# Mutations in a minibinder modelled against a Streptomyces acyl carrier protein

This site on a Streptomyces acyl carrier protein posed a mixed chemical problem: exposed leucines lay among aspartates and glutamates. A binder had to cover hydrophobic surface next to carboxylates, which are costly to remove from water. All structures and effects described here were predicted, and none rests on a binding measurement.

Target sequence: MTSTMANSQQTTADKDELRAIVARVLELGTEEVTDDAGFRDDLGVDSLALLEIATQIEAAFGVSLTDDDISAADTLDEIQQLLDKARRSDS

Starting binder, 68 residues: SKARKRRIIEETRRILSGIMDSTSDEIVKEVKEEAGLSDEEERELRSIVLRSIAAIFSGILERIRALL

Predicted starting complex, target first:
């Protein structure tokens, strides 16, 4: 019960896993994938890489993301918001 | 070399991504014109086509990576 009150630590762990997925697909160091870096403008993510990232996130977290939401998201923070939304729908 | 392999993979991914985007747009456009798709049907078709092509192209990239 007390662990649920440490939301910032759990969100950080989720975001670190999301960062690792993005870094792996793009063959970048995790330090290059900052929380607010633009996938398209800063990291050069193309449509194929974005779909690969989304597929790995769905598998890692056991969620389903719509293609519209994936296409609209441009940062780790936005992907975290999608993950949080998906988890609420499944609970 | 590793640098050469990375460059080949990166250039191939960039090209395949462009092909994926243009092909999916054309398929959806042609089917919408011929079948009269609703907005929802159009989105569903685009999603199916994009994800299907992405799976194929990801497989192509993995095979290329294995040979290099």
């Amino acid at each position: 019960m007390t662990s649920t009150m440490a939301n910032s630590q759990q969100t950080t762990a989720d975001k670190d896993e999301l960062r690792a997925i993005v870094a792996r697909v793009l063959e970048l160091g995790t330090e290059e994938v900052t929380d607010d870096a633009g996938f398209r403008d800063d990291l050069g993510v193309d449509s194929l890489a974005l779909l690969e990232i989304a597929t790995q996130i769905e598998a890692a977290f056991g969620v389903s993301l719509t293609d519209d939401d994936i296409s609209a998201a441009d940062t780790l923070d936005e992907i975290q918001q999608l993950l949080d939304k998906a988890r609420r729908s499944d609970s | 070399s590793k640098a050469r392999k990375r460059r080949i993979i990166e250039e191939t991914r960039r090209i395949l991504s462009g092909i994926m985007d243009s092909t999916s747009d054309e398929i959806v456009k042609e089917v919408k014109e011929e079948a009269g798709l609703s907005d929802e049907e159009e989105r569903e078709l685009r999603s199916i086509v994009l994800r299907s092509i992405a799976a194929i192209f990801s497989g192509i990239l993995e095979r290329i990576r294995a040979l290099l």

The binder met the target with two helices, the first lying against target Asp46, Ser47, Leu48 and Leu51, and the second reaching from target Glu27 to Asp68. Each variant introduced binder mutations into the running best.

## 1. Glu11Lys

Glu11Lys was predicted to improve binding and was carried forward. Neither side chain made a steady target contact, although binder Ser17 gained a hydrogen bond to target Ser47. Replacing negative charge with positive may have suited the acidic target at longer range.

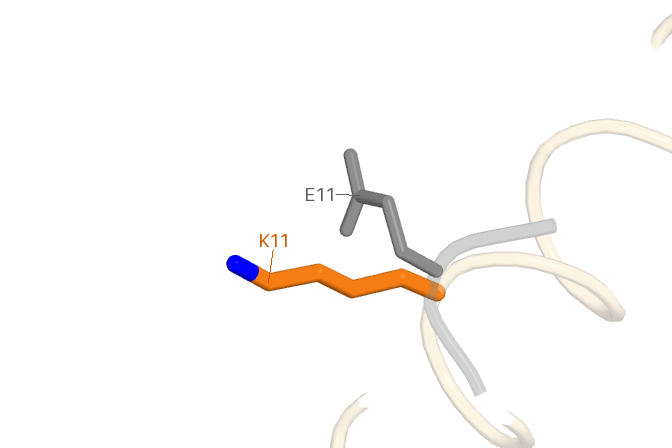
Glu11Lys is shown with the old side chain gray and the new one orange; target residues, blue in close-ups, are too distant to appear here. Only one of the repeated predictions is pictured each time, with dashes for its possible hydrogen bonds; some don't hold up in repeat predictions, and the text doesn't count them.

## 2. Ser47Gly + Arg51Gln

The calculation disfavored Ser47Gly + Arg51Gln, and the pair was dropped. Binder Ser47 had hydrogen-bonded to target Asp67, while Arg51 had formed salt bridges with target Glu58 and Asp67 and a hydrogen bond to the target's Leu65 backbone. The variant could not be placed reliably. Loss of the hydroxyl, loss of the charge or glycine's weakening of the helix could each have contributed.

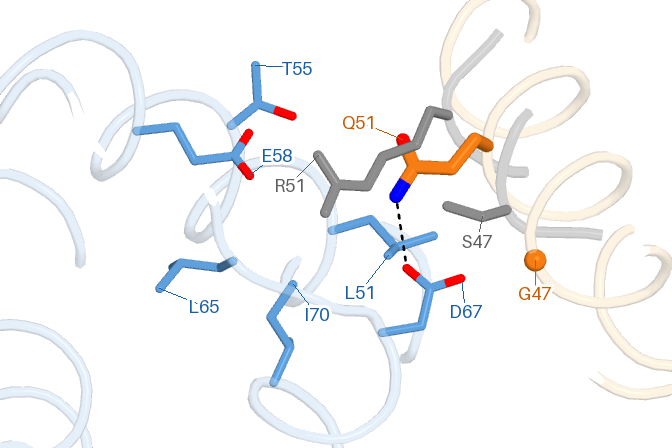
Ser47Gly + Arg51Gln is shown with target Leu51, Thr55, Glu58, Leu65, Asp67 and Ile70.

## 3. Glu10Asn + Arg43Lys

Glu10Asn + Arg43Lys was superior by the score and became the running best. Binder Arg43, salt-bridged to target Asp68 at the start, had by now only grazed it, and Lys43 restored the bridge. Asn10 brushed target Leu26 and Glu27, where Glu10 had made no steady contact, and binder Ser17 gained packing against target Leu48. Either the bridge or the removal of an acid may have helped.

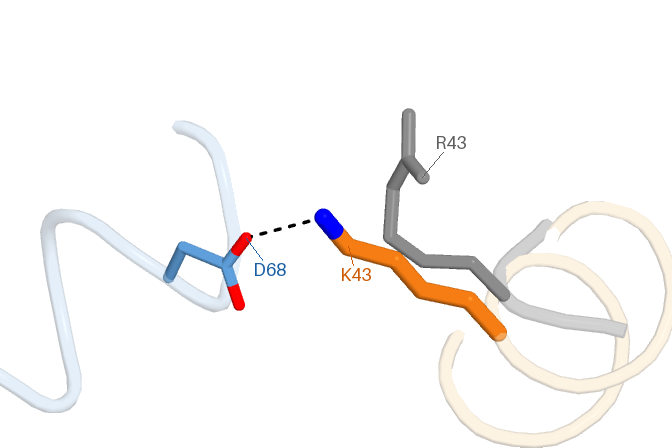
Arg43Lys is shown beside target Asp68.

## 4. Arg13Glu + Arg65Glu

Arg13Glu + Arg65Glu was predicted to impair binding severely and was discarded. Binder Arg13 had rested against target Asp46, Leu48 and Ala49, forming a salt bridge with the aspartate, and Arg65 had paired with target Glu27. No dependable binding geometry remained, plausibly because both reversals turned attraction into repulsion.

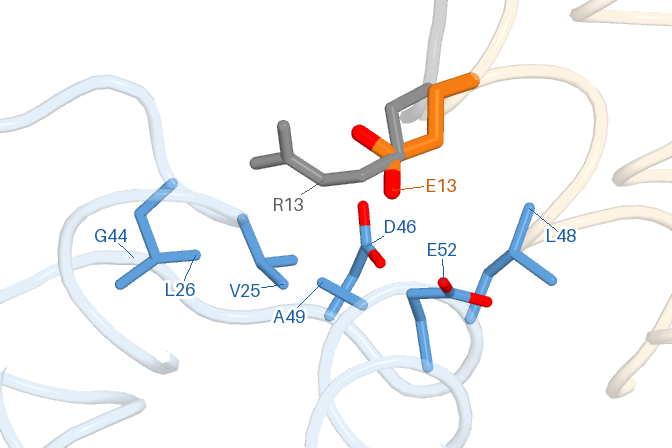
Arg13Glu is shown among target residues including Asp46, Leu48, Ala49 and Glu52.

## 5. Arg51Tyr + Leu61Val

Arg51Tyr + Leu61Val was far inferior by the score and was not kept. Tyr51 lay against target Leu51 and Asp67 and hydrogen-bonded to the latter, but the arginine's salt bridges and backbone bond were gone. Val61 kept a marginal contact with target Leu48 and lost that with Glu52, while binder Ser17 also shifted its contacts. A neutral ring was probably a poor substitute for a cation between carboxylates, although Leu61Val may have contributed.

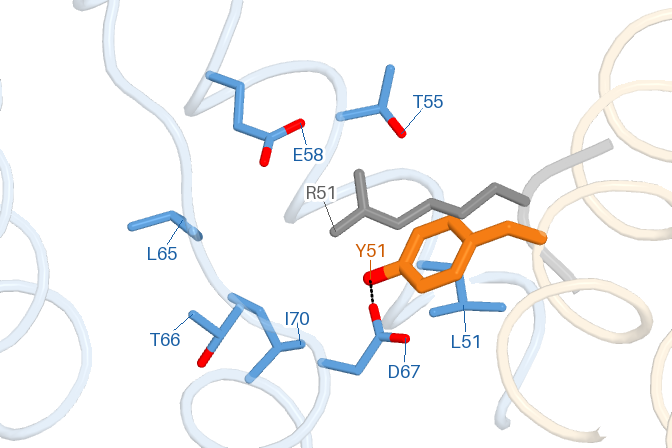
Arg51Tyr is shown with target residues including Leu51, Glu58, Leu65 and Asp67.

## 6. Ser58Glu

Ser58Glu was predicted to destabilize the complex, so serine stayed. Its hydroxyl had hydrogen-bonded to target Glu52. Glutamate still packed there but brought like charges together, the likely source of the penalty. Binder Ser17 also lost its packing against target Leu48.

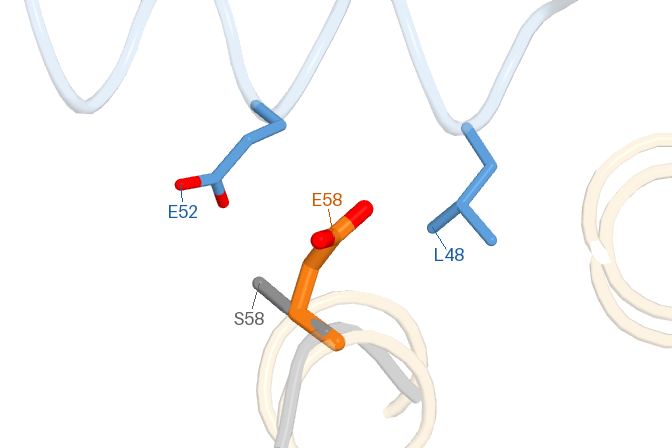
Ser58Glu is shown with target Leu48 and Glu52.

## 7. Asp21Ala + Ala54Ser

Asp21Ala + Ala54Ser was disfavored by the calculation and set aside. Ala21 lost the aspartate's hydrogen bond to target Ser47, and binder Ser17 no longer packed against target Leu48. Ser54 still rested on target Leu51, as alanine had. The cost may have come from the missing bond or from placing a hydroxyl against hydrocarbon.

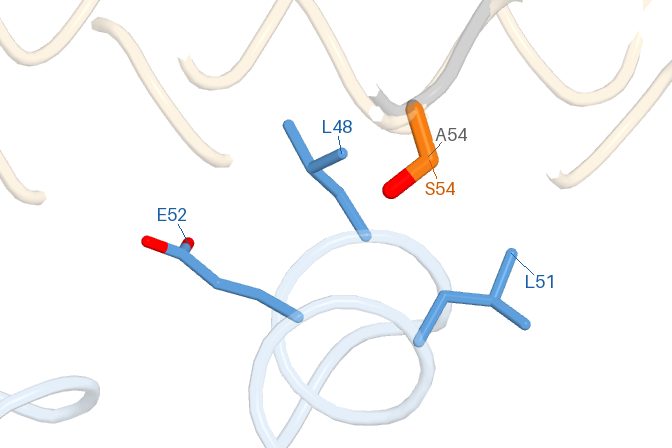
Ala54Ser is shown with target Leu48, Leu51 and Glu52.

## 8. Arg14Ser

Arg14Ser left predicted binding essentially unchanged and was not adopted. Arg14 had only skimmed target Gly44 and Asp46, and serine kept the faint Asp46 contact. Binder Arg13 switched its salt bridge from target Asp46 to Glu52. Position 14 thus appeared peripheral despite its acidic neighbor.

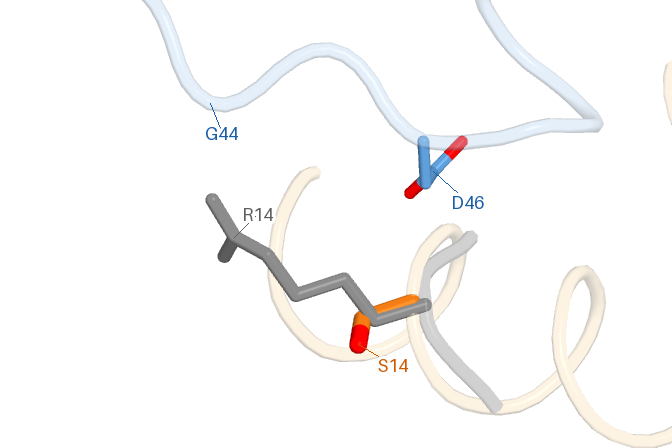
Arg14Ser is shown near target Gly44 and Asp46.

## 9. Met20Tyr

The calculation strongly disfavored Met20Tyr, and methionine was retained. Met20 had fitted against target Ser47, Leu48 and Leu51, whereas tyrosine lost Leu51. Binder Arg13 moved its salt bridge from target Asp46 to Glu52 and lost its packing against Leu48. Binder Ser17 exchanged a hydrogen bond to the target's Ser47 backbone for one to Asp46. The rigid ring probably fitted less well than flexible methionine and disturbed its neighbors.

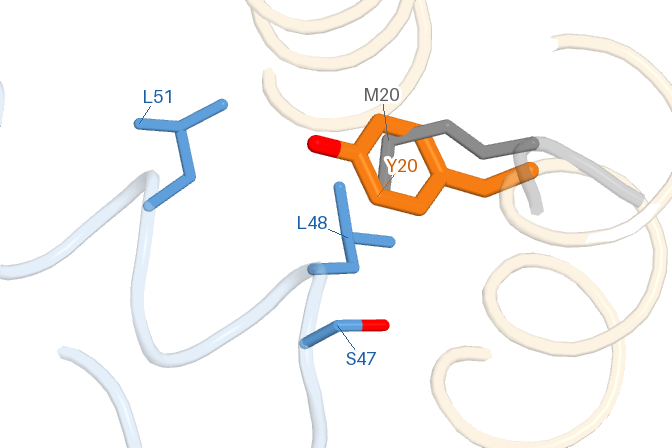
Met20Tyr is shown against target Ser47, Leu48 and Leu51.

## 10. Ile64Leu + Leu67Met

Ile64Leu + Leu67Met was predicted to stabilize the complex and entered the running best. Neither position touched the target steadily before or after, so the contacts did not explain the gain. Leucine's greater helix propensity relative to isoleucine was one possible factor.

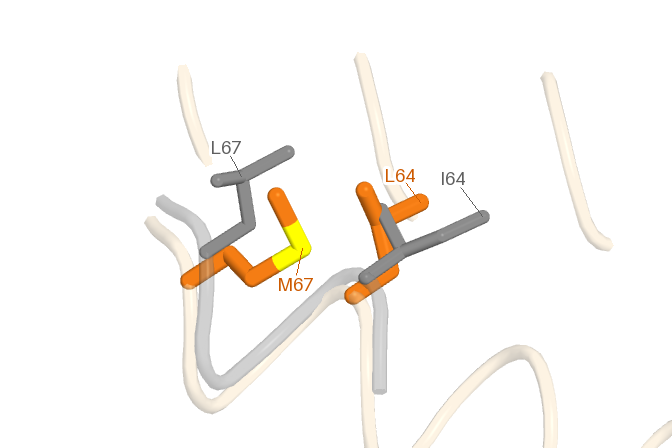
Ile64Leu + Leu67Met is shown with no target residue near enough to draw.

## 11. Arg13Lys + Phe57Leu

With Arg13Lys + Phe57Leu, binding was predicted to be greatly impaired, and neither mutation was kept. Arg13 had combined packing with a salt bridge to target Asp46, and Phe57 had covered target Leu48. The variant had no reliable placement, although charge and hydrophobic character were conserved. Side-chain shape therefore seemed to matter at one or both positions.

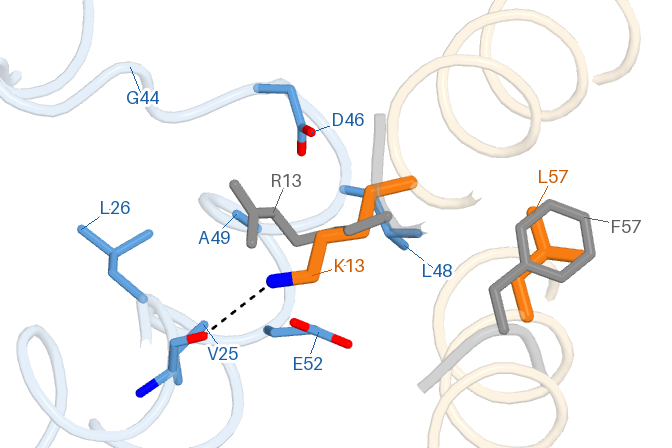
Arg13Lys + Phe57Leu is shown with target residues including Asp46, Leu48, Ala49 and Glu52.

## 12. Ile9Met + Leu45Phe + Leu50Met

The calculation favored Ile9Met + Leu45Phe + Leu50Met, and all were carried forward. Met50 settled against target Leu51, which Leu50 had scarcely reached. Met9 kept isoleucine's contact with target Glu27, and position 45 still made no steady contact. Binder Glu62 gained a salt bridge to target Arg24, while binder Arg65 packed against that arginine and lost a hydrogen bond to the target's Val25 backbone. Fuller leucine coverage and the new bridge were plausible causes, but no mutation was isolated.

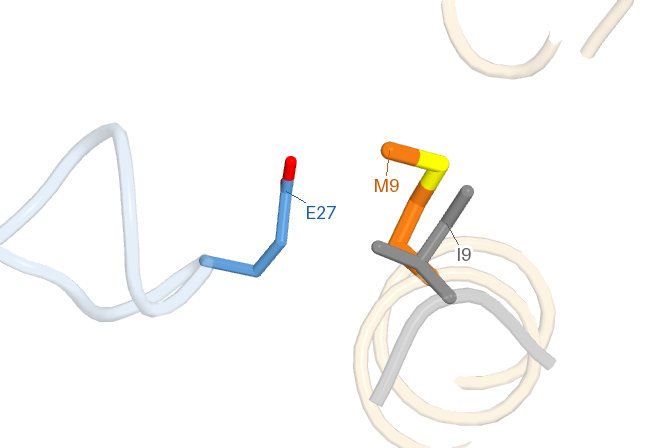
Ile9Met is shown beside target Glu27.

## 13. Ala3Arg + Met50Arg

Ala3Arg + Met50Arg was about level by the score, leaving the running best in place. Position 3 had no steady contact in either form. Arg50 only grazed target Ser47 and Leu51, giving up methionine's packing. Either that packing mattered little or the added positive charge offset its loss.

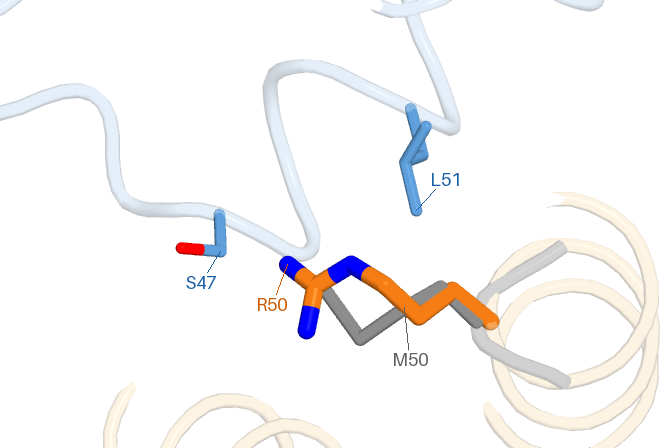
Met50Arg is shown with target Ser47 and Leu51.

## 14. Arg6Asn + Ser58Ala

Arg6Asn + Ser58Ala proved inferior by the score and was dropped. Asn6 still lay against target Glu27 but lacked arginine's salt bridge to target Glu32. Ala58 lost serine's hydrogen bond to target Glu52 and hardly touched it, and binder Arg65 stopped packing against target Arg24. Either polar loss could have accounted for the result.

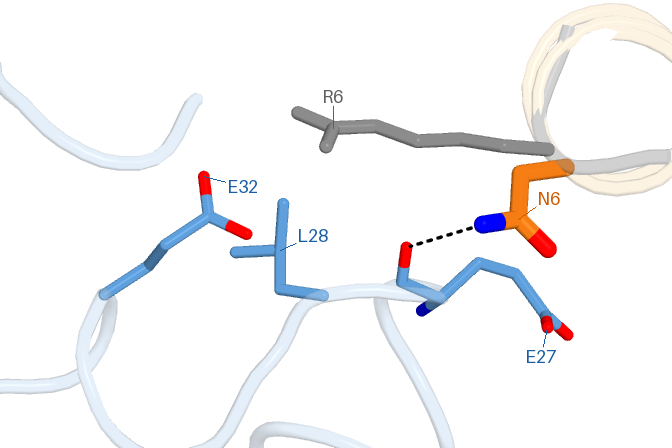
Arg6Asn is shown with target Glu27, Leu28 and Glu32.

## 15. Ser58Glu

Ser58Glu, repeated in the newer running best, was again predicted to impair binding and was rejected. A hydrogen bond to target Glu52 once more gave way to adjacent negative charges. Binder Glu62 also lost its salt bridge with target Arg24, and binder Arg65 its packing there. The same outcome in both backgrounds supported local repulsion as the cause.

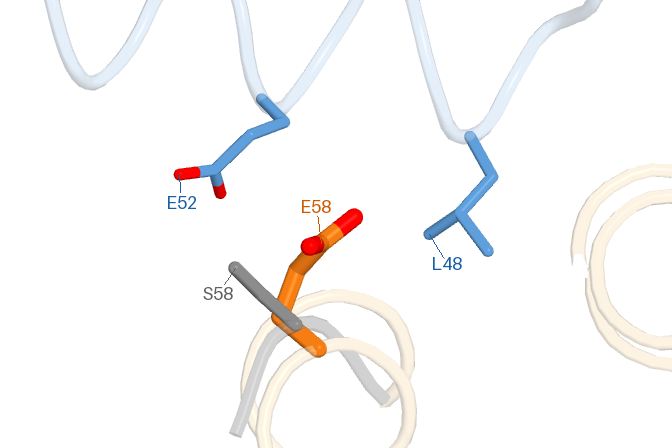
Ser58Glu is shown beside target Leu48 and Glu52.

## 16. Asn10His + Arg51Lys + Arg65Lys

Asn10His + Arg51Lys + Arg65Lys was predicted to destabilize the complex markedly and was discarded. His10 lost the hydrogen bond that Asn10 by then made to the target's Leu26 backbone. Lys51 kept the bridge to target Asp67 but lost Glu58 and the Leu65 backbone. Lys65 still paired with target Glu27 but lost the packing and backbone bond at target Arg24. The binder's Glu62 bridge and Ser58 packing also disappeared. Lysine apparently could not engage as many partners as arginine's broad guanidinium group, though the individual costs were unresolved.

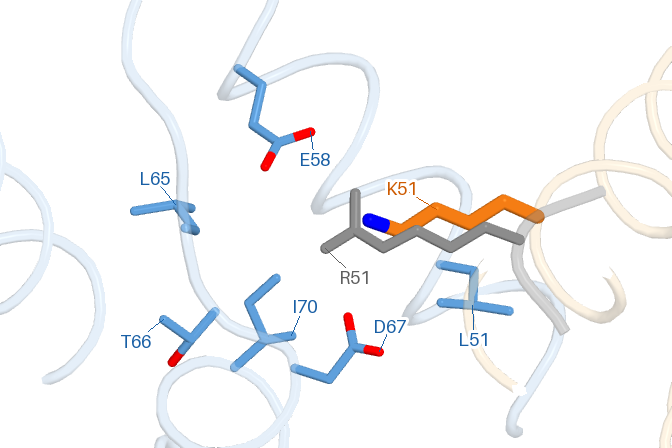
Arg51Lys is shown with target residues including Glu58, Leu65 and Asp67.

## The resulting design

Variant 12 was the overall best and was far superior to the start by the score. It carried Ile9Met + Glu10Asn + Glu11Lys + Arg43Lys + Leu45Phe + Leu50Met + Ile64Leu + Leu67Met, and its interface was predicted with confidence.

Final sequence: SKARKRRIMNKTRRILSGIMDSTSDEIVKEVKEEAGLSDEEEKEFRSIVMRSIAAIFSGILERLRAML

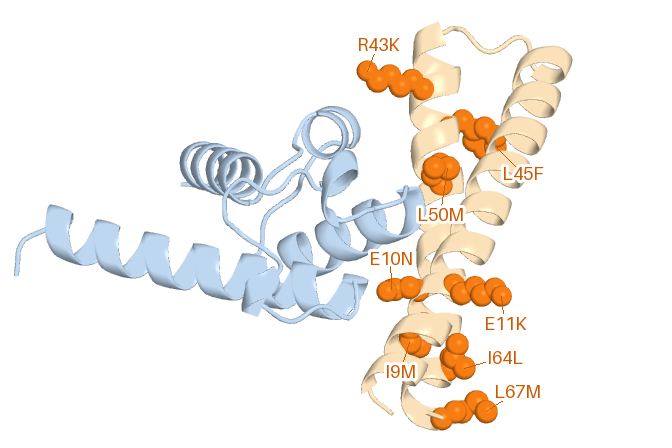
The final complex is shown with the target pale blue, the binder pale orange and the side chains that differ from the start as orange spheres.

## What the predictions favored

Over target Leu48 and Leu51, the predictions favored a fitted nonpolar surface of binder Met20, Ala54 and Phe57, with position 50 seemingly more tolerant. Only the preference for methionine over tyrosine at position 20 was tested alone.

Around this patch, they favored cations facing the target's acids: binder Arg13 at Asp46, Arg51 between Glu58 and Asp67, Arg65 at Glu27, Arg6 at Glu32 and Lys43 at Asp68. Binder Asn10, Ser17, Asp21, Ser47 and Ser58 supplied short hydrogen-bonding side chains, and Glu62 paired with target Arg24. Most of these preferences rested on combined mutations or on modelled contacts alone.

The calculations argued most directly against tyrosine at binder position 20 and glutamate at 58. Combined variants also cautioned against removing the short polar side chains at 21, 47 and 58, and against replacing the arginines at 13, 51 and 65, even with lysine.